# Recognition of a Sporomusaceae heme-binding protein by a helical minibinder

The surface covered by this minibinder, on a heme-binding protein from Sporomusaceae, was largely helical, with contributions from a strand and several loops. It mixed aliphatic side chains with arginines and acidic residues. The 79-residue binder met it with an N-terminal loop and two helices.

Target sequence: MLTTDIVYRILNQILDEAKQDGGAPVSVAVCDKDGSLAGFLKMDGAAVRTGHLARHKAYTAARMQARTADFLARIKREHLDIRYFCDPDLTPLPGAAPLVNKEGEIIGSIGISGRPSEQDQAMADDVAARILRVLMQPVN

Starting binder sequence: GNYEKDPMVMSPEESKLAKGQAAELAANREAVRVALDENAGDDEKREEIKKQGKKEQKKIVKKYKALYPKLVAEEKAAQ

The predicted pose of the binder on its target:
């Protein structure tokens, strides 16, 4: 289950790492499995558009149950237009991934914006991998 | 002192396994999506597709649950 504690840990870990790695500041969004915003941070210096994009990337990964990089690849492969999905909040821009629990179920999503698309996606993928590890820890 | 690592910090090998699991689960979800699209209107076939998708999901999860303890044991042995 995507808890407030998990959301808080995600946001703080990304902030700490993004401040130290020498790259551009980012915005980070976490959505629940239904695509509702559960948490958001915009780093100092991140452009206004990065906050908007991070939220829509996370929303898209939850609604489409896919990394946005994979959604973009699907759109290209199947010759689709994003408008065919009838949801103006979707974006195919890479930078988001589903969050998965130890049973393999999607419980939410992470979206990142502010760096080149490949890097935004790599950061989202890293968070998803770490959250799976956190969720695999024994309780108590 | 206490050297227990934050579970938010992963070795390169742990990261590789987690990403491999995510990739297999994603491929299964995509295969199910495609199969359902090919069988629109066939409720019986669609239920079988969903059931098989869940079965495959459990198989993937079980596979990776077995791999993580082996990796941790190998890393301890190498230290």
């Amino acid at each position: 289950m995507l808890t407030t504690d998990i959301v808080y840990r995600i946001l703080n870990q990304i902030l700490d790492e993004a401040k130290q790695d020498g790259g551009a500041p980012v915005s980070v969004a976490v959505c629940d499995k239904d695509g509702s915003l559960a948490g958001f941070l915009k780093m100092d210096g991140a452009a206004v558009r990065t906050g908007h994009l991070a939220r829509h990337k996370a929303y898209t990964a939850a609604r489409m149950q896919a990394r946005t990089a994979d959604f973009l690849a699907r759109i290209k492969r199947e010759h689709l237009d994003i408008r065919y999905f009838c949801d103006p909040d979707l974006t195919p821009l890479p930078g988001a991934a589903p969050l998965v629990n130890k049973e393999g179920e999607i419980i939410g999503s992470i979206g990142i914006s502010g760096r080149p698309s490949e890097q935004d996606q790599a950061m989202a993928d890293d968070v998803a991998a770490r959250i799976l590890r956190v969720l695999m820890q024994p309780v108590n | 002192g206490n050297y227990e690592k934050d579970p938010m910090v992963m070795s390169p090998e742990e990261s590789k396994l987690a990403k491999g699991q995510a990739a297999e689960l994603a491929a299964n979800r995509e295969a199910v999506r495609v199969a359902l699209d090919e069988n629109a209107g066939d409720d019986e076939k669609r239920e079988e597709i969903k059931k098989q998708g869940k079965k495959e999901q459990k198989k993937i999860v079980k596979k990776y649950k077995a791999l993580y303890p082996k990796l941790v044991a190998e890393e301890k042995a190498a230290q």

All structures and effects on binding described here came from computed models of the complex, and none was measured. Mutations always refer to the binder, and each variant was made from, and compared with, the best design so far.

## 1. p.Asp6Tyr

With p.Asp6Tyr, predicted binding was essentially unchanged. In the binder's loop, Asp6 had formed a salt bridge with target Arg9; tyrosine replaced this with a backbone hydrogen bond to the same residue, and packing shifted elsewhere. The charge pair appeared dispensable, and the starting design was retained.

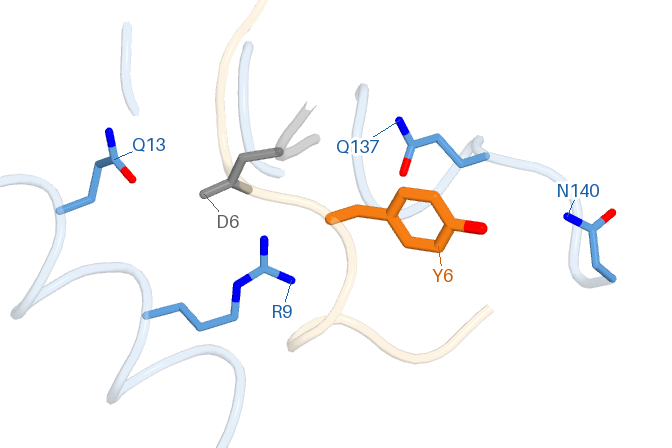
The p.Asp6Tyr site near target Arg9 and Gln13, with the old side chain gray, the new one orange and target residues blue. Each close-up shows one of several predicted models, with close polar atoms joined by dashes; the description keeps to bonds found in a majority of the models.

## 2. p.Met8Glu

The p.Met8Glu variant ranked far lower. From the binder's loop, Met8 had rested against target Gln13, Arg130, Ile131 and Val134, whereas glutamate only grazed target Arg130 and Arg133. A carboxylate is costly to remove from water and probably suited this partly nonpolar site poorly.

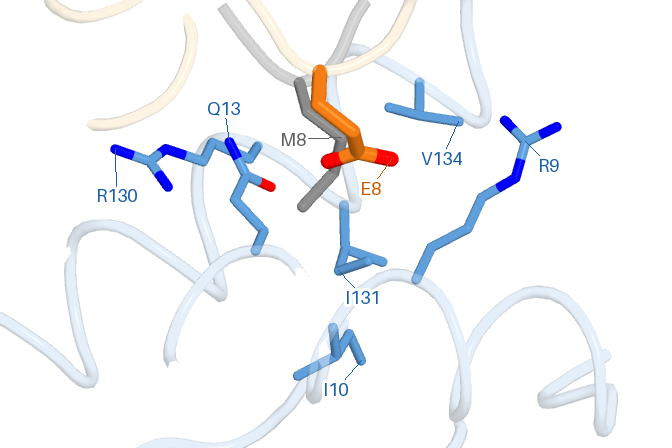
The p.Met8Glu site with target Gln13, Arg130, Ile131 and Val134.

## 3. p.Met10Leu

Predicted binding improved with p.Met10Leu, which was carried forward. Both side chains at this loop position lay against target Ala129, Arg130 and Arg133, while binder Tyr68 gained contact with target Arg133. The unchanged local contacts did not explain the gain, although leucine, being less flexible, may lose less freedom on binding.

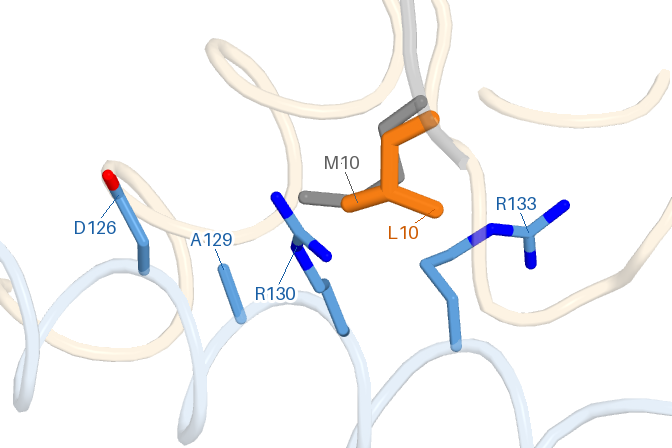
The p.Met10Leu site beside target Ala129, Arg130 and Arg133.

## 4. p.Val61Asp

The mutation p.Val61Asp was expected to reduce affinity greatly. Val61, in the binder's second helix, had touched Glu103 in a target loop; with aspartate, the binder could not be placed reliably. Repulsion between neighboring carboxylates was a plausible cause.

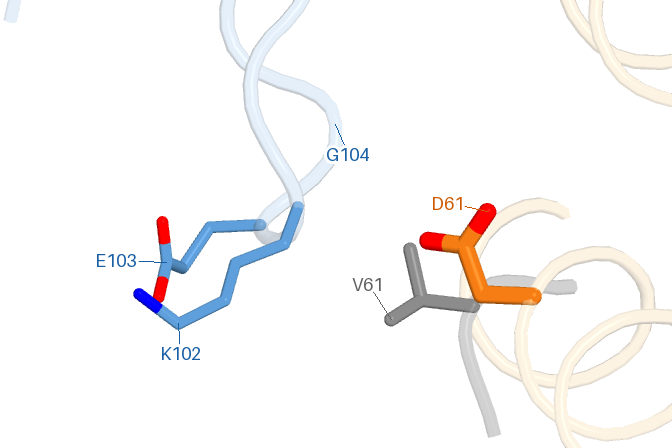
The p.Val61Asp site with target Lys102, Glu103 and Gly104.

## 5. p.Met8Trp + p.Arg33Lys + p.Tyr68Phe

Combining p.Met8Trp + p.Arg33Lys + p.Tyr68Phe gave a variant predicted to bind far worse. Tryptophan occupied much the same site as methionine. Arg33, in the binder's first helix, had lain against target Arg74 and paired with target Glu78, but lysine merely brushed target Met64. Binder Glu30 also lost its salt bridge to target Arg77. Binder Phe68 still reached target Met136 but not Arg133. Disruption of the charge pairs may have mattered, though no mutation was isolated.

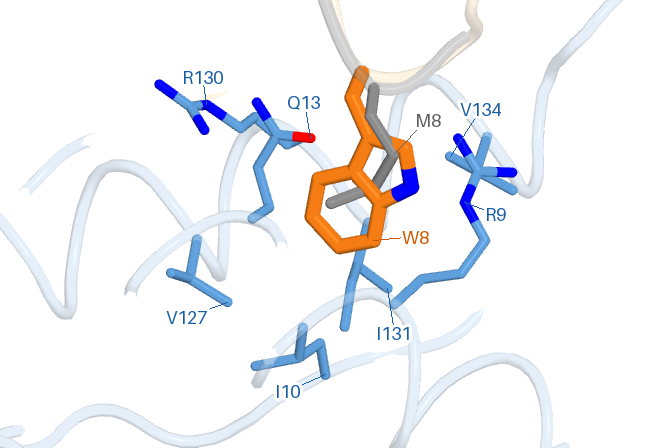
The p.Met8Trp site with target Arg9, Ile10, Ile131 and Val134.

## 6. p.Leu10Phe + p.Ala18Lys + p.Arg33Lys

Predicted binding fell steeply with p.Leu10Phe + p.Ala18Lys + p.Arg33Lys. Binder Leu10 and Ala18, the latter in the first helix, had both contacted target Ala129, and binder Arg33 had paired with target Glu78. The new model was too uncertain to assign contacts. Crowding near the alanine and loss of the salt bridge were both possible, but could not be separated.

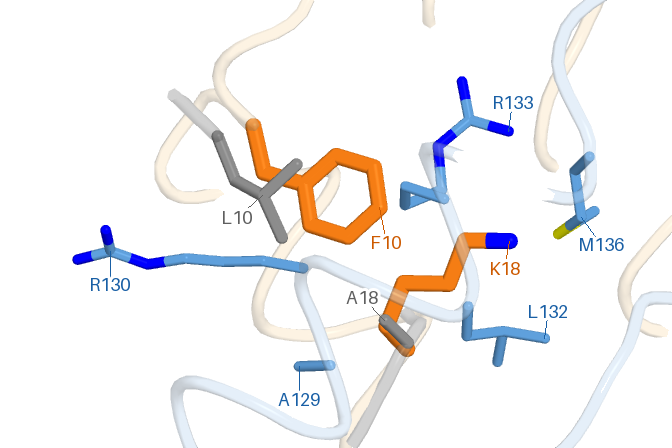
The p.Leu10Phe and p.Ala18Lys mutations laid onto the earlier design's pose, near target Ala129, Leu132 and Arg133.

## 7. p.Arg33Trp

On its own, p.Arg33Trp ranked far lower. Arginine had bridged to target Glu78 despite the nearby positive charges of target Arg74 and Arg77, and tryptophan yielded no dependable arrangement of the complex. A bulky neutral ring cannot supply that salt bridge, which suggested a need for arginine's charge, shape or both.

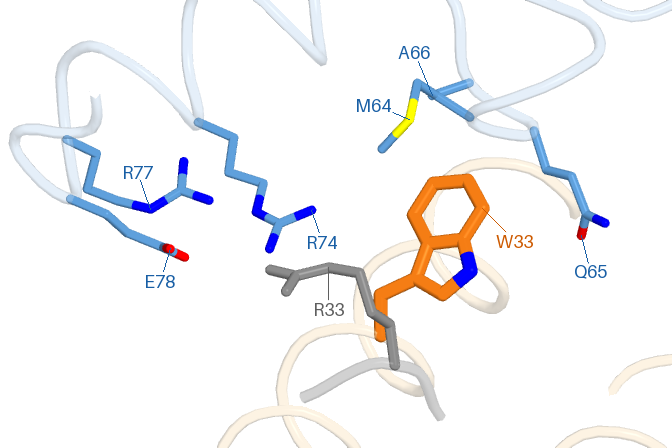
The p.Arg33Trp site with target Arg74, Arg77 and Glu78.

## 8. p.Glu14His

The p.Glu14His variant was predicted to bind worse. In the binder's first helix, Glu14 had made a salt bridge with target Arg133, and histidine made a hydrogen bond instead. Being mostly neutral, it probably offered the arginine less attraction.

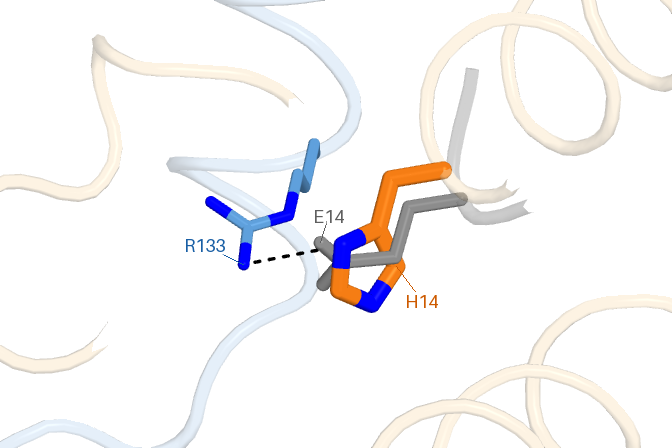
The p.Glu14His site beside target Arg133.

## 9. p.Ala22Leu

The mutation p.Ala22Leu was expected to enhance affinity, and it joined p.Met10Leu in the best design so far. Alanine at this first-helix position had made no consistent contact. Leucine reached Val100 on a target strand and Ala128, Ala129 and Leu132 on a target helix, apparently filling a nonpolar space that a methyl group had left open. Elsewhere, binder Glu14 gained packing against target Arg133, and binder Pro7 lost contact with target Val134.

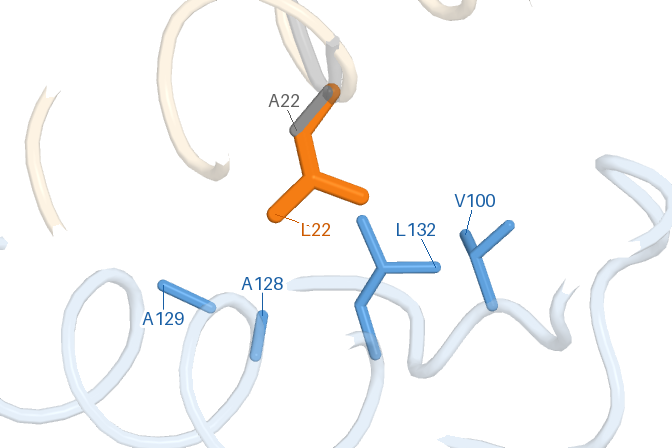
The p.Ala22Leu site with target Val100, Ala128, Ala129 and Leu132.

## 10. p.Leu22Ile + p.Gln57Lys + p.Tyr68Glu

Together, p.Leu22Ile + p.Gln57Lys + p.Tyr68Glu reduced predicted binding. Isoleucine, which branches nearer the backbone, no longer reached target Val100. In the binder's second helix, Lys57 lacked glutamine's hydrogen bonds to target Glu105 and the backbone of target Glu103. Binder Glu68 formed a salt bridge with target Arg133 but gave up packing against it and target Met136. The new charge pair seemingly did not repay the combined losses.

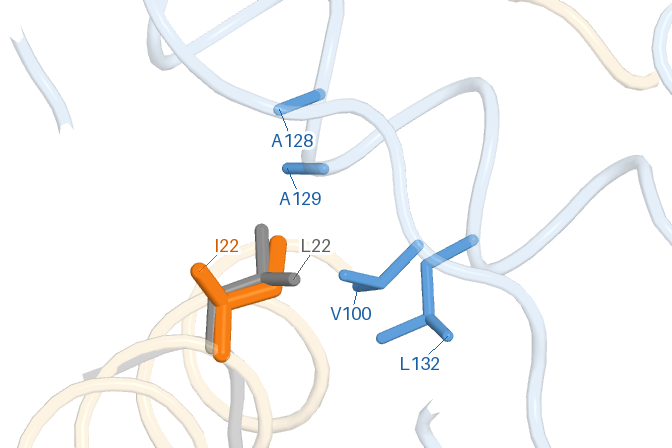
The p.Leu22Ile site with target Val100, Ala128, Ala129 and Leu132.

## 11. p.Ala18Leu

The p.Ala18Leu variant ranked about the same and was not retained. Leucine kept alanine's contacts with target Ala129 and Arg133 and added target Leu132. Among other shifts, binder Glu14 lost its packing against target Arg133. There was evidently room for a larger nonpolar residue, but size alone brought no clear benefit.

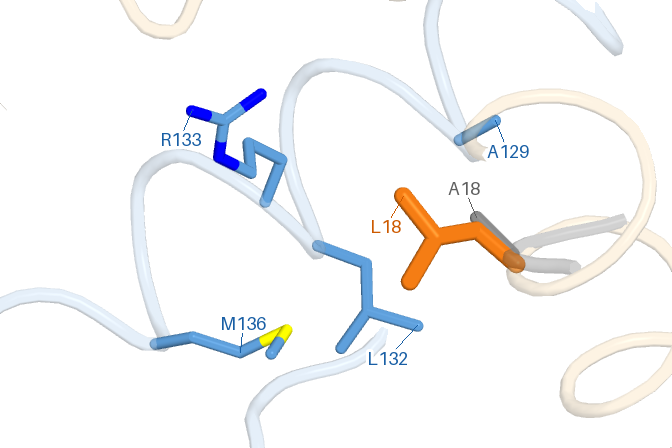
The p.Ala18Leu site near target Ala129, Leu132 and Arg133.

## 12. p.Leu10Tyr + p.Arg33Lys + p.Tyr68Gln

A large drop in predicted binding followed p.Leu10Tyr + p.Arg33Lys + p.Tyr68Gln. Binder Tyr10 lost contact with target Ala129, and binder Gln68 hydrogen-bonded to target Arg133 but left Met136. Lysine turned to the backbone of target Met64, and the salt bridges to target Arg77 and Glu78 disappeared, as in variant 5. This recurrence suggested that positive charge alone could not replace binder Arg33, although lysine was never tested singly.

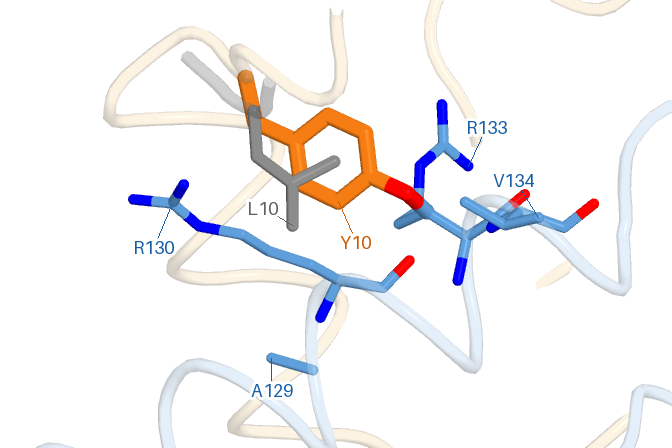
The p.Leu10Tyr site with target Ala129, Arg130 and Arg133.

## 13. p.Met8Leu + p.Asp37Phe + p.Tyr68Thr

The variant carrying p.Met8Leu + p.Asp37Phe + p.Tyr68Thr ranked lower. Binder Leu8 gained contact with target Arg9 and Ile10 but lost Ile131. Position 37, in the binder's first helix, engaged the target consistently with neither side chain. Threonine hydrogen-bonded to target Arg133 but lacked tyrosine's packing there and against target Met136. Either loss of nonpolar contact could have contributed.

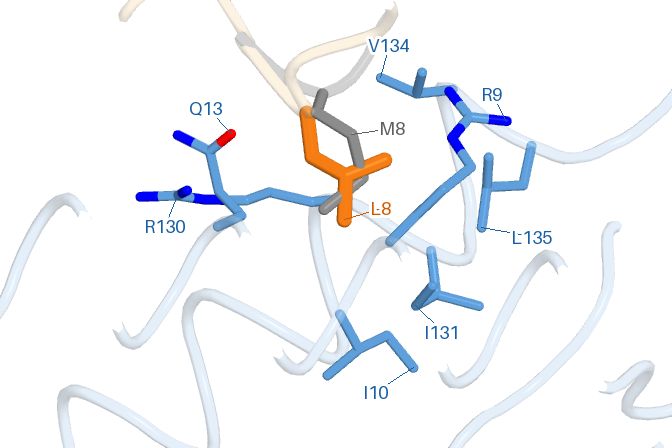
The p.Met8Leu site with target Arg9, Ile10, Arg130 and Ile131.

## 14. p.Met8Tyr

Predicted binding held steady with p.Met8Tyr, so methionine stayed. Tyrosine preserved contact with target Ile131 and Val134 and leaned on target Arg9 instead of Arg130, while binder Asp6 regained its salt bridge to target Arg9. Set beside glutamate, this suggested that the site accepted different shapes if they supplied enough nonpolar surface.

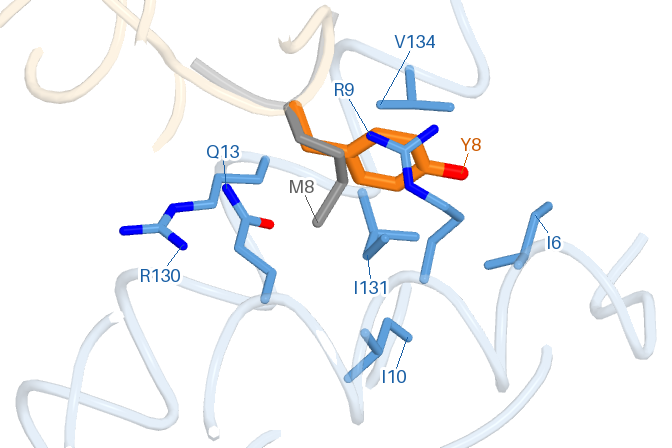
The p.Met8Tyr site with target Arg9, Gln13, Ile131 and Val134.

## 15. p.Glu14Pro + p.Ala18Gly + p.Glu30Arg

The combination p.Glu14Pro + p.Ala18Gly + p.Glu30Arg was expected to reduce affinity sharply. The two glutamates had paired with target Arg133 and Arg77, respectively, and the alanine had touched target Ala129 and Arg133. No trustworthy placement emerged afterward. Proline and glycine may have destabilized the binder's first helix, and the new arginine may have repelled target Arg77.

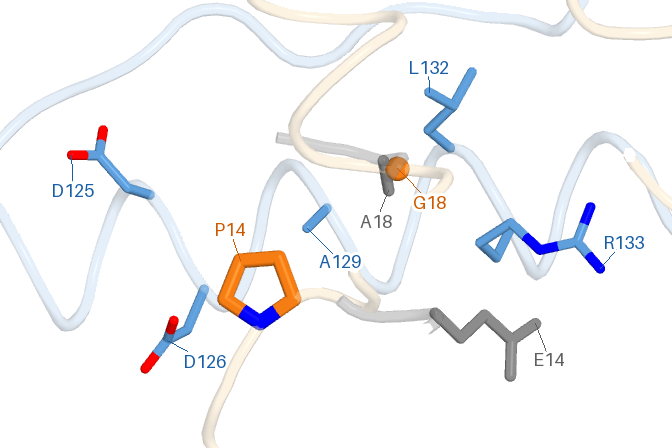
The p.Ala18Gly and p.Glu14Pro mutations laid onto the earlier design's pose, near target Ala129 and Arg133.

## 16. p.Glu14Met + p.Ala18Met + p.Gln21Phe

With p.Glu14Met + p.Ala18Met + p.Gln21Phe, the design was predicted to bind better, and all three mutations were kept. Binder Met14 lay against target Arg133 without the former salt bridge. Binder Met18 added target Leu132 and Met136 to alanine's contacts, and binder Phe21 kept glutamine's contact with target Leu132 while also reaching Met136. In the binder's second helix, Lys65 gained contact with target Lys102 and a salt bridge to target Glu103, although binder Gln57 lost its hydrogen bond to target Glu105.

The mutations lined one face of the first helix and probably formed a continuous nonpolar patch that helped offset the lost charge pair. None could be credited individually.

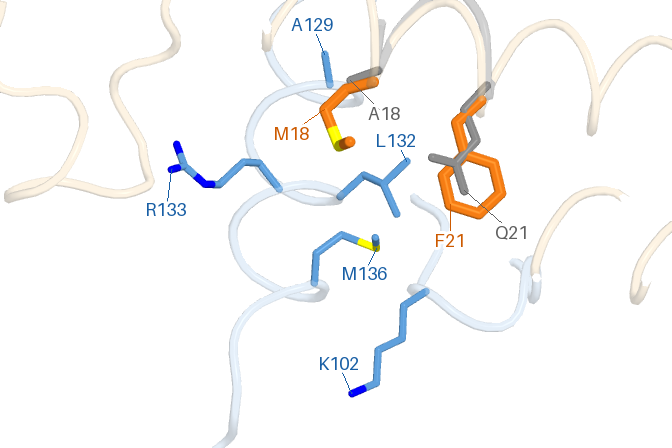
The p.Ala18Met and p.Gln21Phe sites with target Leu132, Arg133 and Met136.

## The resulting design and the target's preferences

Variant 16 was the best overall and ranked far above the start. It carried p.Met10Leu + p.Glu14Met + p.Ala18Met + p.Gln21Phe + p.Ala22Leu, and its interface was modelled with confidence.

Final binder sequence: GNYEKDPMVLSPEMSKLMKGFLAELAANREAVRVALDENAGDDEKREEIKKQGKKEQKKIVKKYKALYPKLVAEEKAAQ

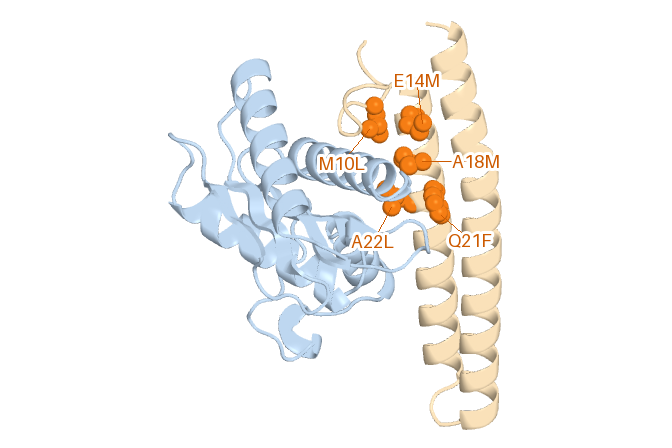
The whole final complex, with the target pale blue, the binder pale orange and side chains that differ from the start as orange spheres.

The predictions favored nonpolar coverage of the target's helical surface from Ala128 to Met136. Leucines at binder positions 10 and 22 each helped alone, and binder Met14, Met18 and Phe21 helped as a group. Binder position 8 accepted methionine or tyrosine against target Ile131 and Val134. Around this core, the favored designs kept binder Arg33 and Glu30 opposite target Glu78 and Arg77, and binder Val61 against target Glu103. They also kept binder Gln57 for backbone hydrogen bonding and Tyr68 for packing, though these two, like Glu30, were changed only in combinations.

In the binder, the predictions disfavored acidic residues at positions 8 and 61, tryptophan and probably lysine at 33, and the exchange of the salt bridge at 14 for a hydrogen bond alone. Less directly, they argued against helix-breaking residues along the contact face of the first helix.